Substitutions in a minibinder against a predicted mannose-6-phosphate isomerase

The binder covered a surface made mostly of beta strands, flanked by a short helix and loops, on a predicted mannose-6-phosphate isomerase from Bacillota. All structures and effects on binding were computed with a model, and none was measured.

Target sequence: MKLIRKDQAIHVDKTNGTKVDYYLLNDAEIHYNKINPRTLQEWHRHHRISENIFILKGKLVYRYLDEANKEQSLKLKQGDLLSVDKDIHTFENQTDEVVEFIVFRYLPSYKNQSEMIKNDKEIIER

Starting binder, 85 residues: MSAYEELKEEFKKEFPEAYEEFKKKAKEKVEKLKKEGKKNPKEKVMRPFRNPRTLRSFLRYVKSNKLDAEEIVKIGMRLIEEGMS

Predicted starting complex, target first:
């Protein structure tokens, strides 16, 4: 069992107006993000990782370049999950409140893992 | 003494090998940013560690996971990169 207390996560205040707590695991990273009002992150892309964004509070805009290299946007709200792969993209808080979201990052090793995950549970009667 | 200076001295005292190698790599990063024409390259590299919460959380992470010197330096350099975003 591994417990990472909030004060044991690595904290960074980024210059772009994002505050991040990094929870580093062996197989994945979980990042707790707070992004300030009226903030645009840097444009970037990922080559191999699976990046999944879960909105905890507020409204966040996902901006990306489509296959024709044209800018598109998608609005995300509380409870939404966006799975990001190889698109050139950024996130923007276009609101006057802080947006909070969790990022899950990992390197995929298998496809269609849902059945394996579901079948791996053993119930222990006590 | 400031919270930053206390934490820096703790890093140096408890992890001297990692501290010296981290300093070397941080200096190399500063020189790279100078060649790229970036403004205030030393400040940019050291910016995340000016926040005592960042340095404190880094040292707690290092101790709780019993990282070796090479691992400590890798995480420290990652914090530099994340702080420049």
């Amino acid at each position: 069992m591994k417990l990472i207390r909030k004060d044991q996560a690595i904290h960074v205040d980024k210059t772009n107006g994002t505050k991040v707590d990094y929870y580093l695991l062996n197989d994945a990273e979980i990042h707790y993000n707070k992004i300030n009002p009226r903030t645009l992150q840097e444009w970037h892309r990922h080559h191999r990782i699976s990046e999944n964004i879960f909105i905890l509070k507020g409204k966040l805009v996902y901006r990306y370049l489509d296959e024709a290299n044209k800018e598109q946007s998608l609005k995300l709200k509380q409870g939404d999950l966006l799975s990001v792969d190889k698109d050139i993209h950024t996130f923007e808080n276009q609101t006057d409140e802080v947006v909070e979201f969790i990022v899950f990052r990992y390197l995929p090793s298998y496809k269609n893992q849902s059945e394996m995950i579901k079948n791996d549970k053993e119930i222990i009667e006590r | 003494m400031s919270a930053y200076e206390e934490l820096k001295e703790e890093f140096k005292k408890e992890f001297p090998e990692a501290y010296e190698e981290f300093k070397k790599k941080a200096k190399e990063k500063v020189e790279k940013l100078k060649k790229e024409g970036k403004k205030n390259p030393k400040e940019k590299v050291m910016r995340p560690f000016r926040n005592p919460r960042t340095l404190r959380s880094f040292l707690r992470y290092v101790k709780s996971n019993k990282l070796d010197a090479e691992e400590i330096v890798k995480i420290g350099m990652r914090l530099i990169e994340e702080g420049m975003s």

At the start, the binder's fourth helix lay along a target strand, with Thr54 and Ser57 hydrogen bonding to the backbone of target His11. Binder Tyr61 and Leu79 covered target Ile10, while binder Arg53, Arg78 and Glu82 formed salt bridges with target Asp21, Glu29 and Lys14, respectively.

In the first step, adding R47Y and G83A was predicted to tighten binding. In the third helix, Tyr47 still leaned on target Thr15 but lacked arginine's hydrogen bond to the Asp13 backbone. In the fifth, where glycine had only grazed the target, Ala83 took over backbone bonding to Thr15 from binder Ser85. Alanine may have steadied the helix end, though either substitution could have brought the gain. The pair became the working design.

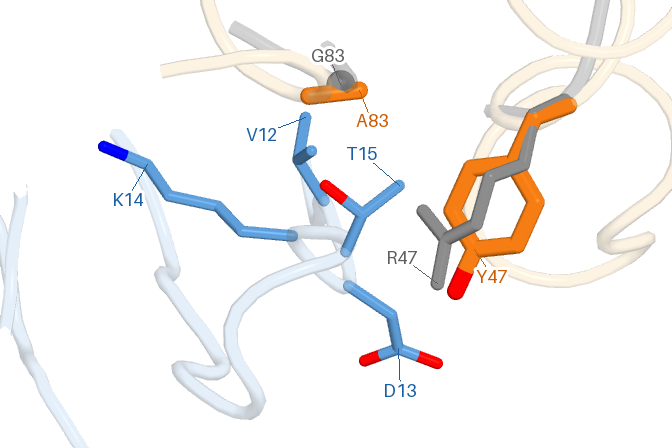
R47Y and G83A beside target Val12 to Thr15, with old side chains gray, new ones orange and target residues blue. In every panel, a dashed line is a polar contact in that particular model; the discussion ignores those that don't recur across predictions.

Given S64E and I75L, the binder was expected to bind better. Position 64, in the fourth helix, only brushed target Gln8 before and after. In the fifth helix, Leu75 settled against target Ile10, which isoleucine had hardly reached. Closer hydrophobic packing may have outweighed the loss of polar contacts elsewhere, including the salt bridge to target Lys14. Both substitutions were kept.

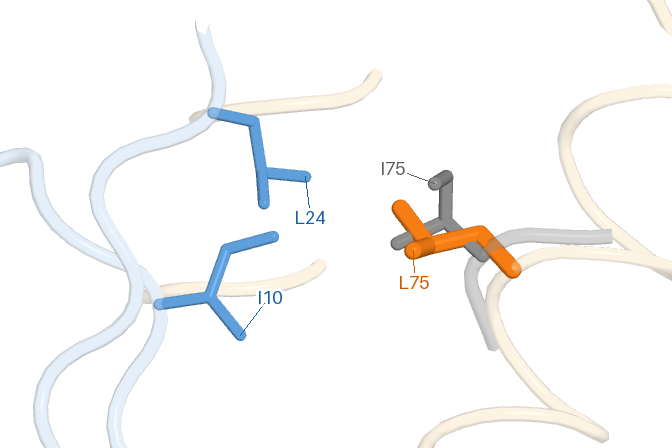
I75L beside target Ile10 and Leu24.

The K44L variant and the working design were predicted to bind about equally. Lysine in the third helix had no lasting contact, and leucine merely skimmed target Thr15, probably burying too little surface to matter. Lys44 stayed.

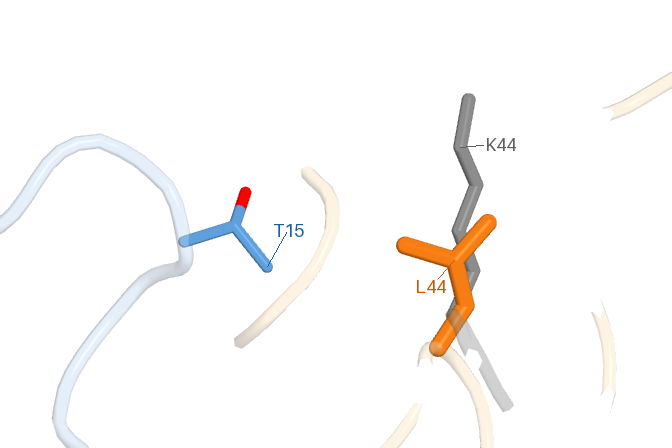
K44L near target Thr15.

Grafting N51Q onto the working design loosened its modelled grip. From a binder loop, Asn51 had hydrogen bonded to target Asp13, whereas the longer glutamine lay against that residue and bonded to its backbone. The shorter amide apparently fitted the spacing better and was retained.

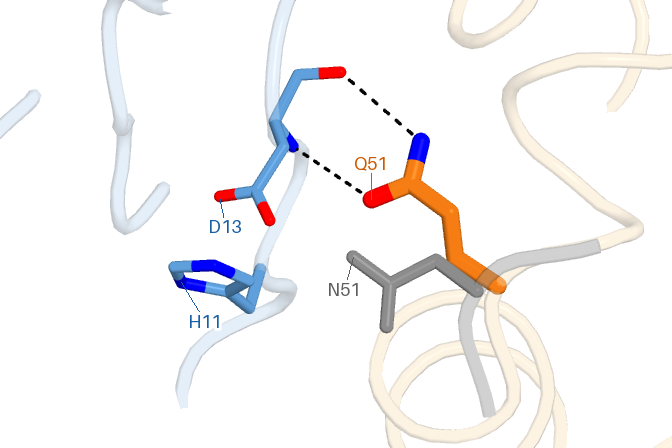
N51Q beside target His11 and Asp13.

Once E64N, N65D, E82Q and S85H were made, the computed interaction weakened. Asn64 remained marginal, Asp65 gained a salt bridge to target Lys2, and Gln82 kept glutamate's contacts with target Tyr22. At the binder's tail, His85 bonded to target Glu42 where serine had bonded to Lys14. These contacts did not readily explain the decline, and the set was dropped.

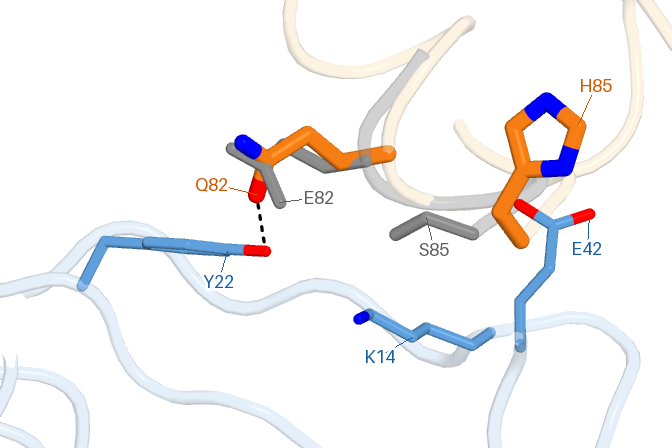
S85H and E82Q with target Lys14, Tyr22 and Glu42.

Adding T54M, Y61F, E64S and R78L was predicted to weaken binding greatly. Met54 spread across target His11 to Asp13 but lacked the hydroxyl that had bonded to the strand's backbone. Leu78 gave up the salt bridge to target Glu29, and binder Arg53 lost its own to Asp21. Phe61 packed as tyrosine had, and Ser64 lost only a glancing contact. The missing polar bonds were the likeliest cause, and none of the substitutions was kept.

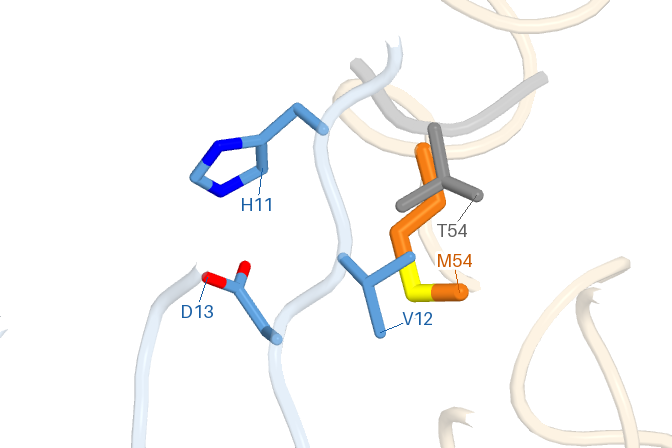
T54M against target His11, Val12 and Asp13.

With N51G, R53I, R78V and E82Q, the binder was expected to bind far worse. The substitutions removed the side chains that had paired with target Asp13, Asp21 and Glu29 and neutralized the one beside Tyr22. The variant could not be placed reliably on the target, so its contacts were unknown. It was discarded.

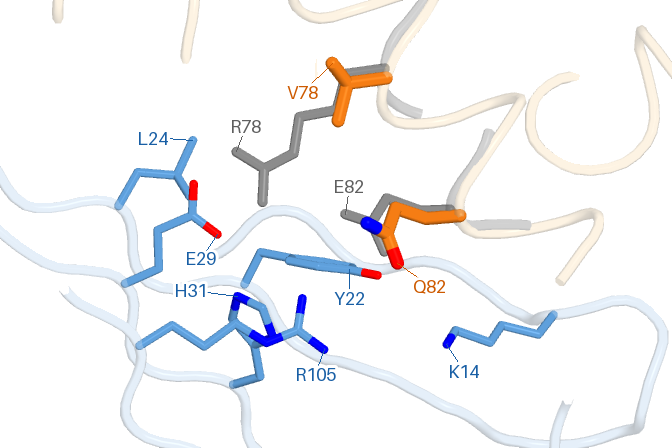
E82Q and R78V with nearby target residues, including Tyr22, Glu29 and Arg105.

Against the working design, the A83R variant was predicted to bind much more weakly. Arginine made new contacts along target Asp13 to Thr15, but alanine's backbone-to-backbone bond with Thr15 disappeared, as did the packing of binder Tyr47 on target Lys14. A long side chain seemed to prevent the main chains from meeting, and Ala83 stayed.

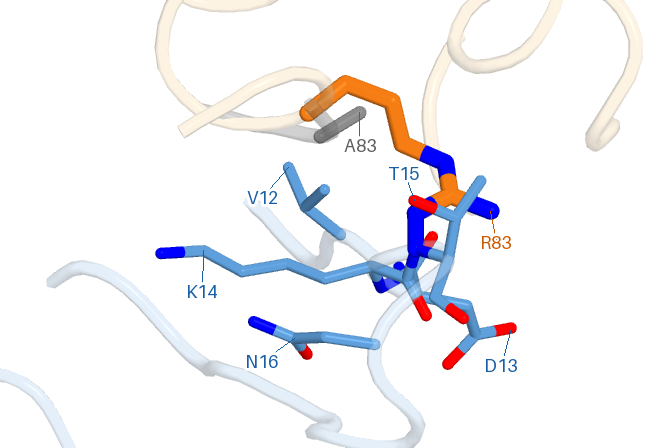
A83R beside target Val12 to Asn16.

Introducing A83L sharply loosened the modelled grip. Leucine rested on target Lys14 and Thr15 but cost the same backbone bond and Tyr47 packing, and it too was rejected. Similar losses from a charged and a hydrophobic residue pointed to size as the problem.

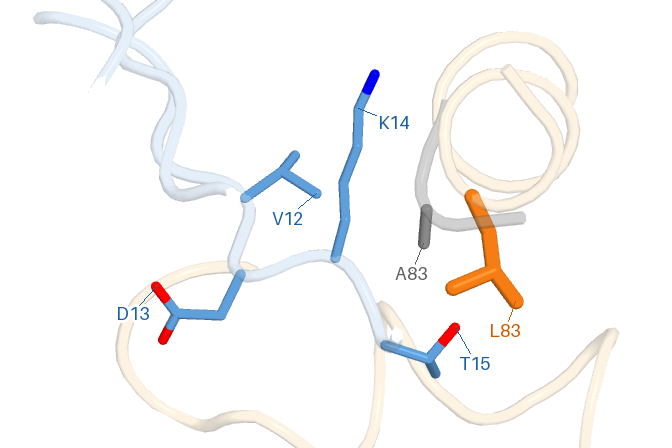
A83L beside target Val12 to Thr15.

Once N51Y and Y61I were made, the predicted interaction was severely undermined. The pair replaced the amide that had bonded to target Asp13 and the ring that had covered Ile10 and Leu24. No dependable arrangement of the complex emerged, and neither substitution could be blamed alone. Both were dropped.

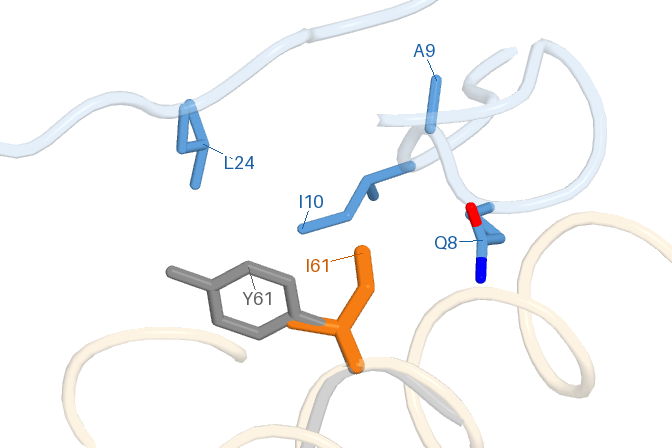
Y61I, laid onto the earlier design's pose, near target Gln8, Ala9, Ile10 and Leu24.

Adding R53H and A83E was predicted to make binding much weaker. His53 still touched target His11 but, being shorter and mostly neutral, formed no salt bridge with Asp21. Glu83 hydrogen bonded to target Thr15 without preserving alanine's pairing of the backbones. Either loss could have mattered, and the working design stood.

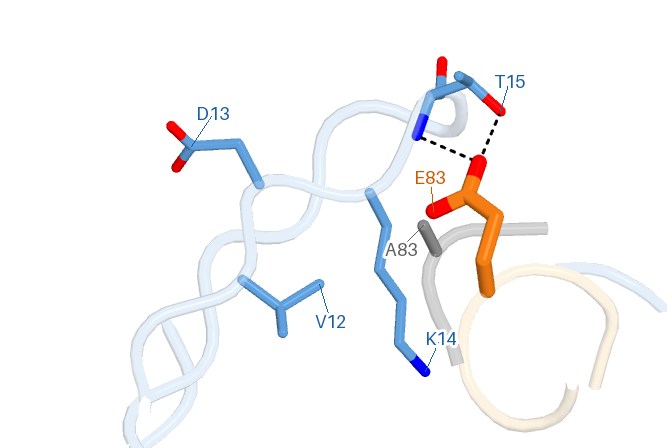
A83E beside target Val12 to Thr15.

Given Y47F and E82M, the binder was expected to bind worse. In the working design, Tyr47 lay against target Lys14 and Thr15 and bonded to the Lys14 backbone, whereas phenylalanine kept only the Thr15 contact. Met82 rested on target Tyr22 without glutamate's hydrogen bond. Packing alone apparently could not replace the polar groups, and neither substitution was adopted.

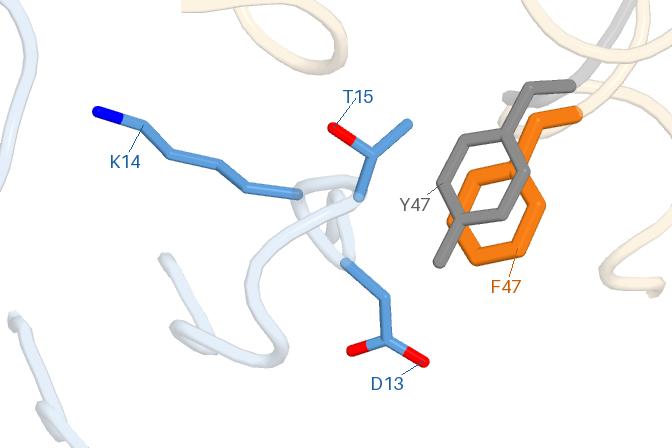
Y47F beside target Asp13, Lys14 and Thr15.

The variant carrying L75A and A83S was computed to bind far more weakly than the working design. Ser83 preserved the backbone bond to target Thr15, but Ala75 no longer reached target Ile10, and binder Leu79 also came away from it. This suggested lost hydrophobic packing as the cause, although serine was not tested alone. The pair was set aside.

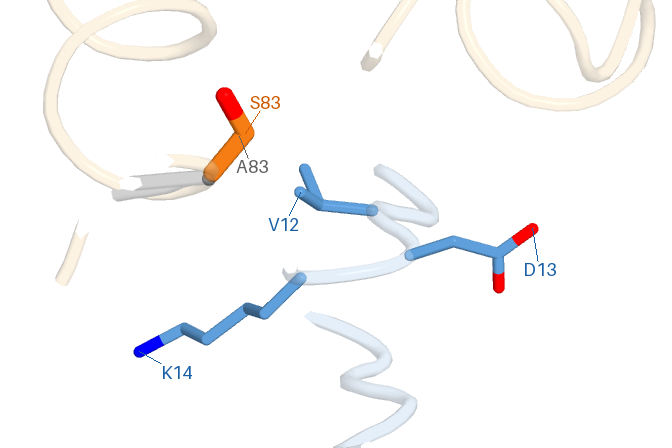
A83S beside target Val12, Asp13 and Lys14.

Grafting R78Y onto the working design improved its predicted grip. Tyrosine in the fifth helix replaced the salt bridge to target Glu29 with a hydrogen bond and packing against the same residue. Nearby, binder Leu79 gained contact with target Tyr22, and binder Glu82 paired with target Arg105. The ring probably filled the space better while still offering Glu29 a polar partner, which leucine and valine could not. Tyr78 was carried forward.

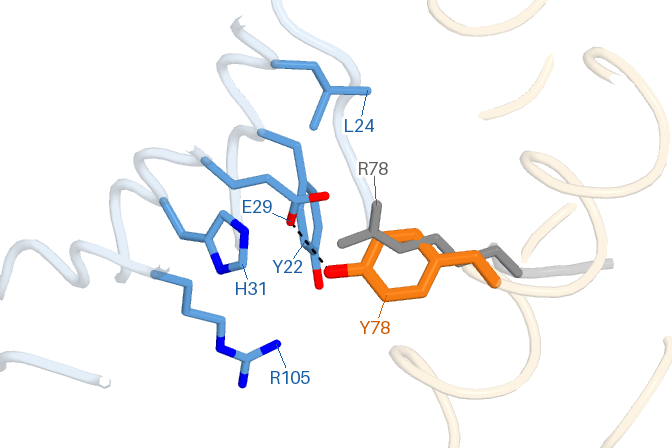
R78Y among target Tyr22, Leu24, Glu29, His31 and Arg105.

Once K74E and E81D were made, the computed interaction was essentially preserved. Neither fifth-helix position engaged the target before or after, although binder Leu79 lost its contact with target Tyr22. The working design was unchanged.

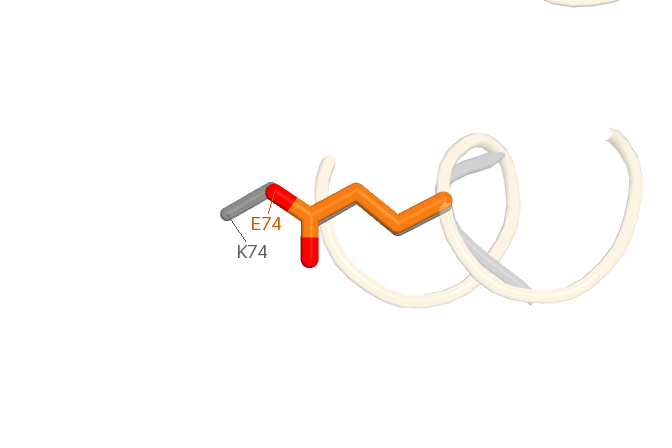
K74E, with no target residue close enough to be drawn.

Adding E14D was predicted to make little difference to binding. This first-helix residue kept its charge and had no stable target contact in either form. The binder retained Glu14.

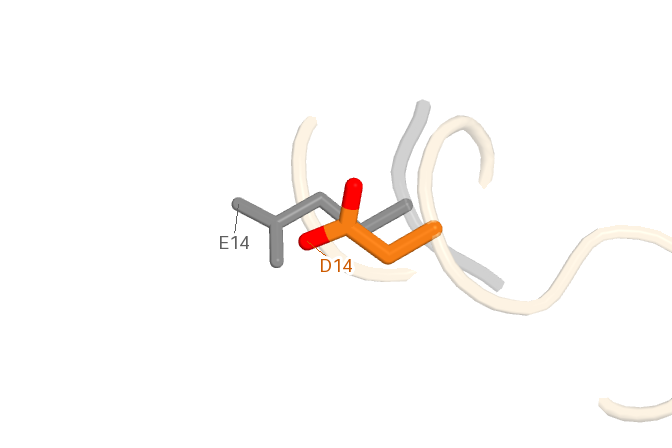
E14D, with no target residue close enough to be drawn.

Given P48A, E70D, K74E and E81D, the binder was expected to bind better. None of these positions held a target contact before or after, so contacts did not explain the gain. Replacing proline may have eased the third helix, but that substitution was never isolated. All four were kept.

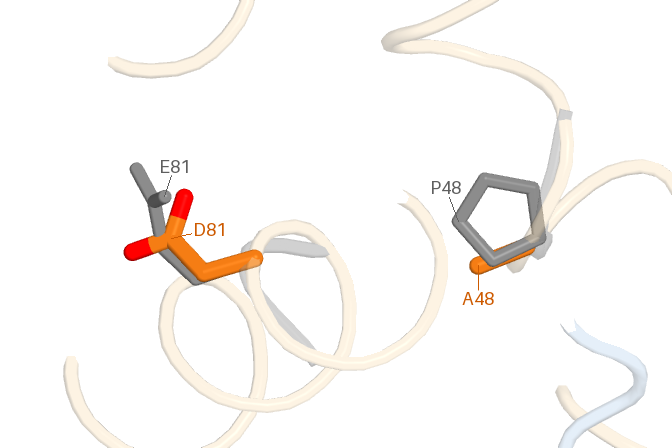
P48A and E81D, with no target residue close enough to be drawn.

The best design thus combined R47Y, P48A, S64E, E70D, K74E, I75L, R78Y, E81D and G83A. It was predicted to bind far better than the start, with a confidently modelled interface.

Final sequence: MSAYEELKEEFKKEFPEAYEEFKKKAKEKVEKLKKEGKKNPKEKVMYAFRNPRTLRSFLRYVKENKLDADEIVELGMYLIDEAMS

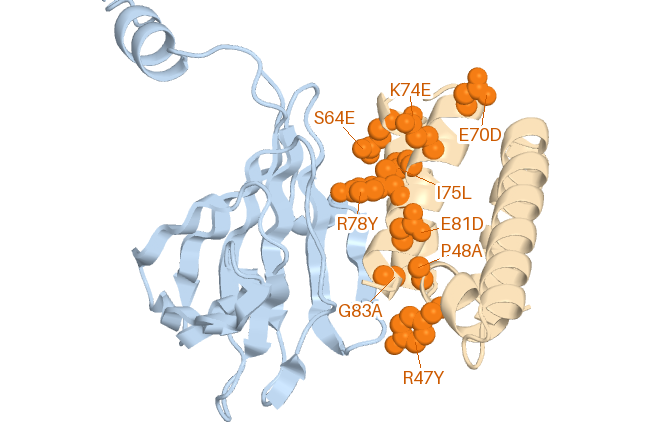
The final complex, with the target pale blue, the binder pale orange and side chains that differ from the start as orange spheres.

Overall, the predictions favored a binder that hydrogen bonded to the target's exposed backbone, through the hydroxyls of Thr54 and Ser57 at target His11 and the main chain of a small Ala83 at target Thr15. Binder Tyr61, Leu75 and Leu79 supplied hydrophobic cover for target Ile10 and Leu24. Around these, the favored binder residues were a short amide at 51 for target Asp13, arginine at 53 for Asp21, tyrosines at 47 and 78 for Lys14 and Glu29, and glutamate at 82 for Tyr22 and Arg105.

Single substitutions supported the preferences at binder positions 51, 78 and 83, while the rest depended on grouped changes or modelled contacts. The predictions argued most clearly against bulk at 83 and a longer amide at 51, and more tentatively against shrinking Leu75 or trading the interface's polar bonds for packing alone.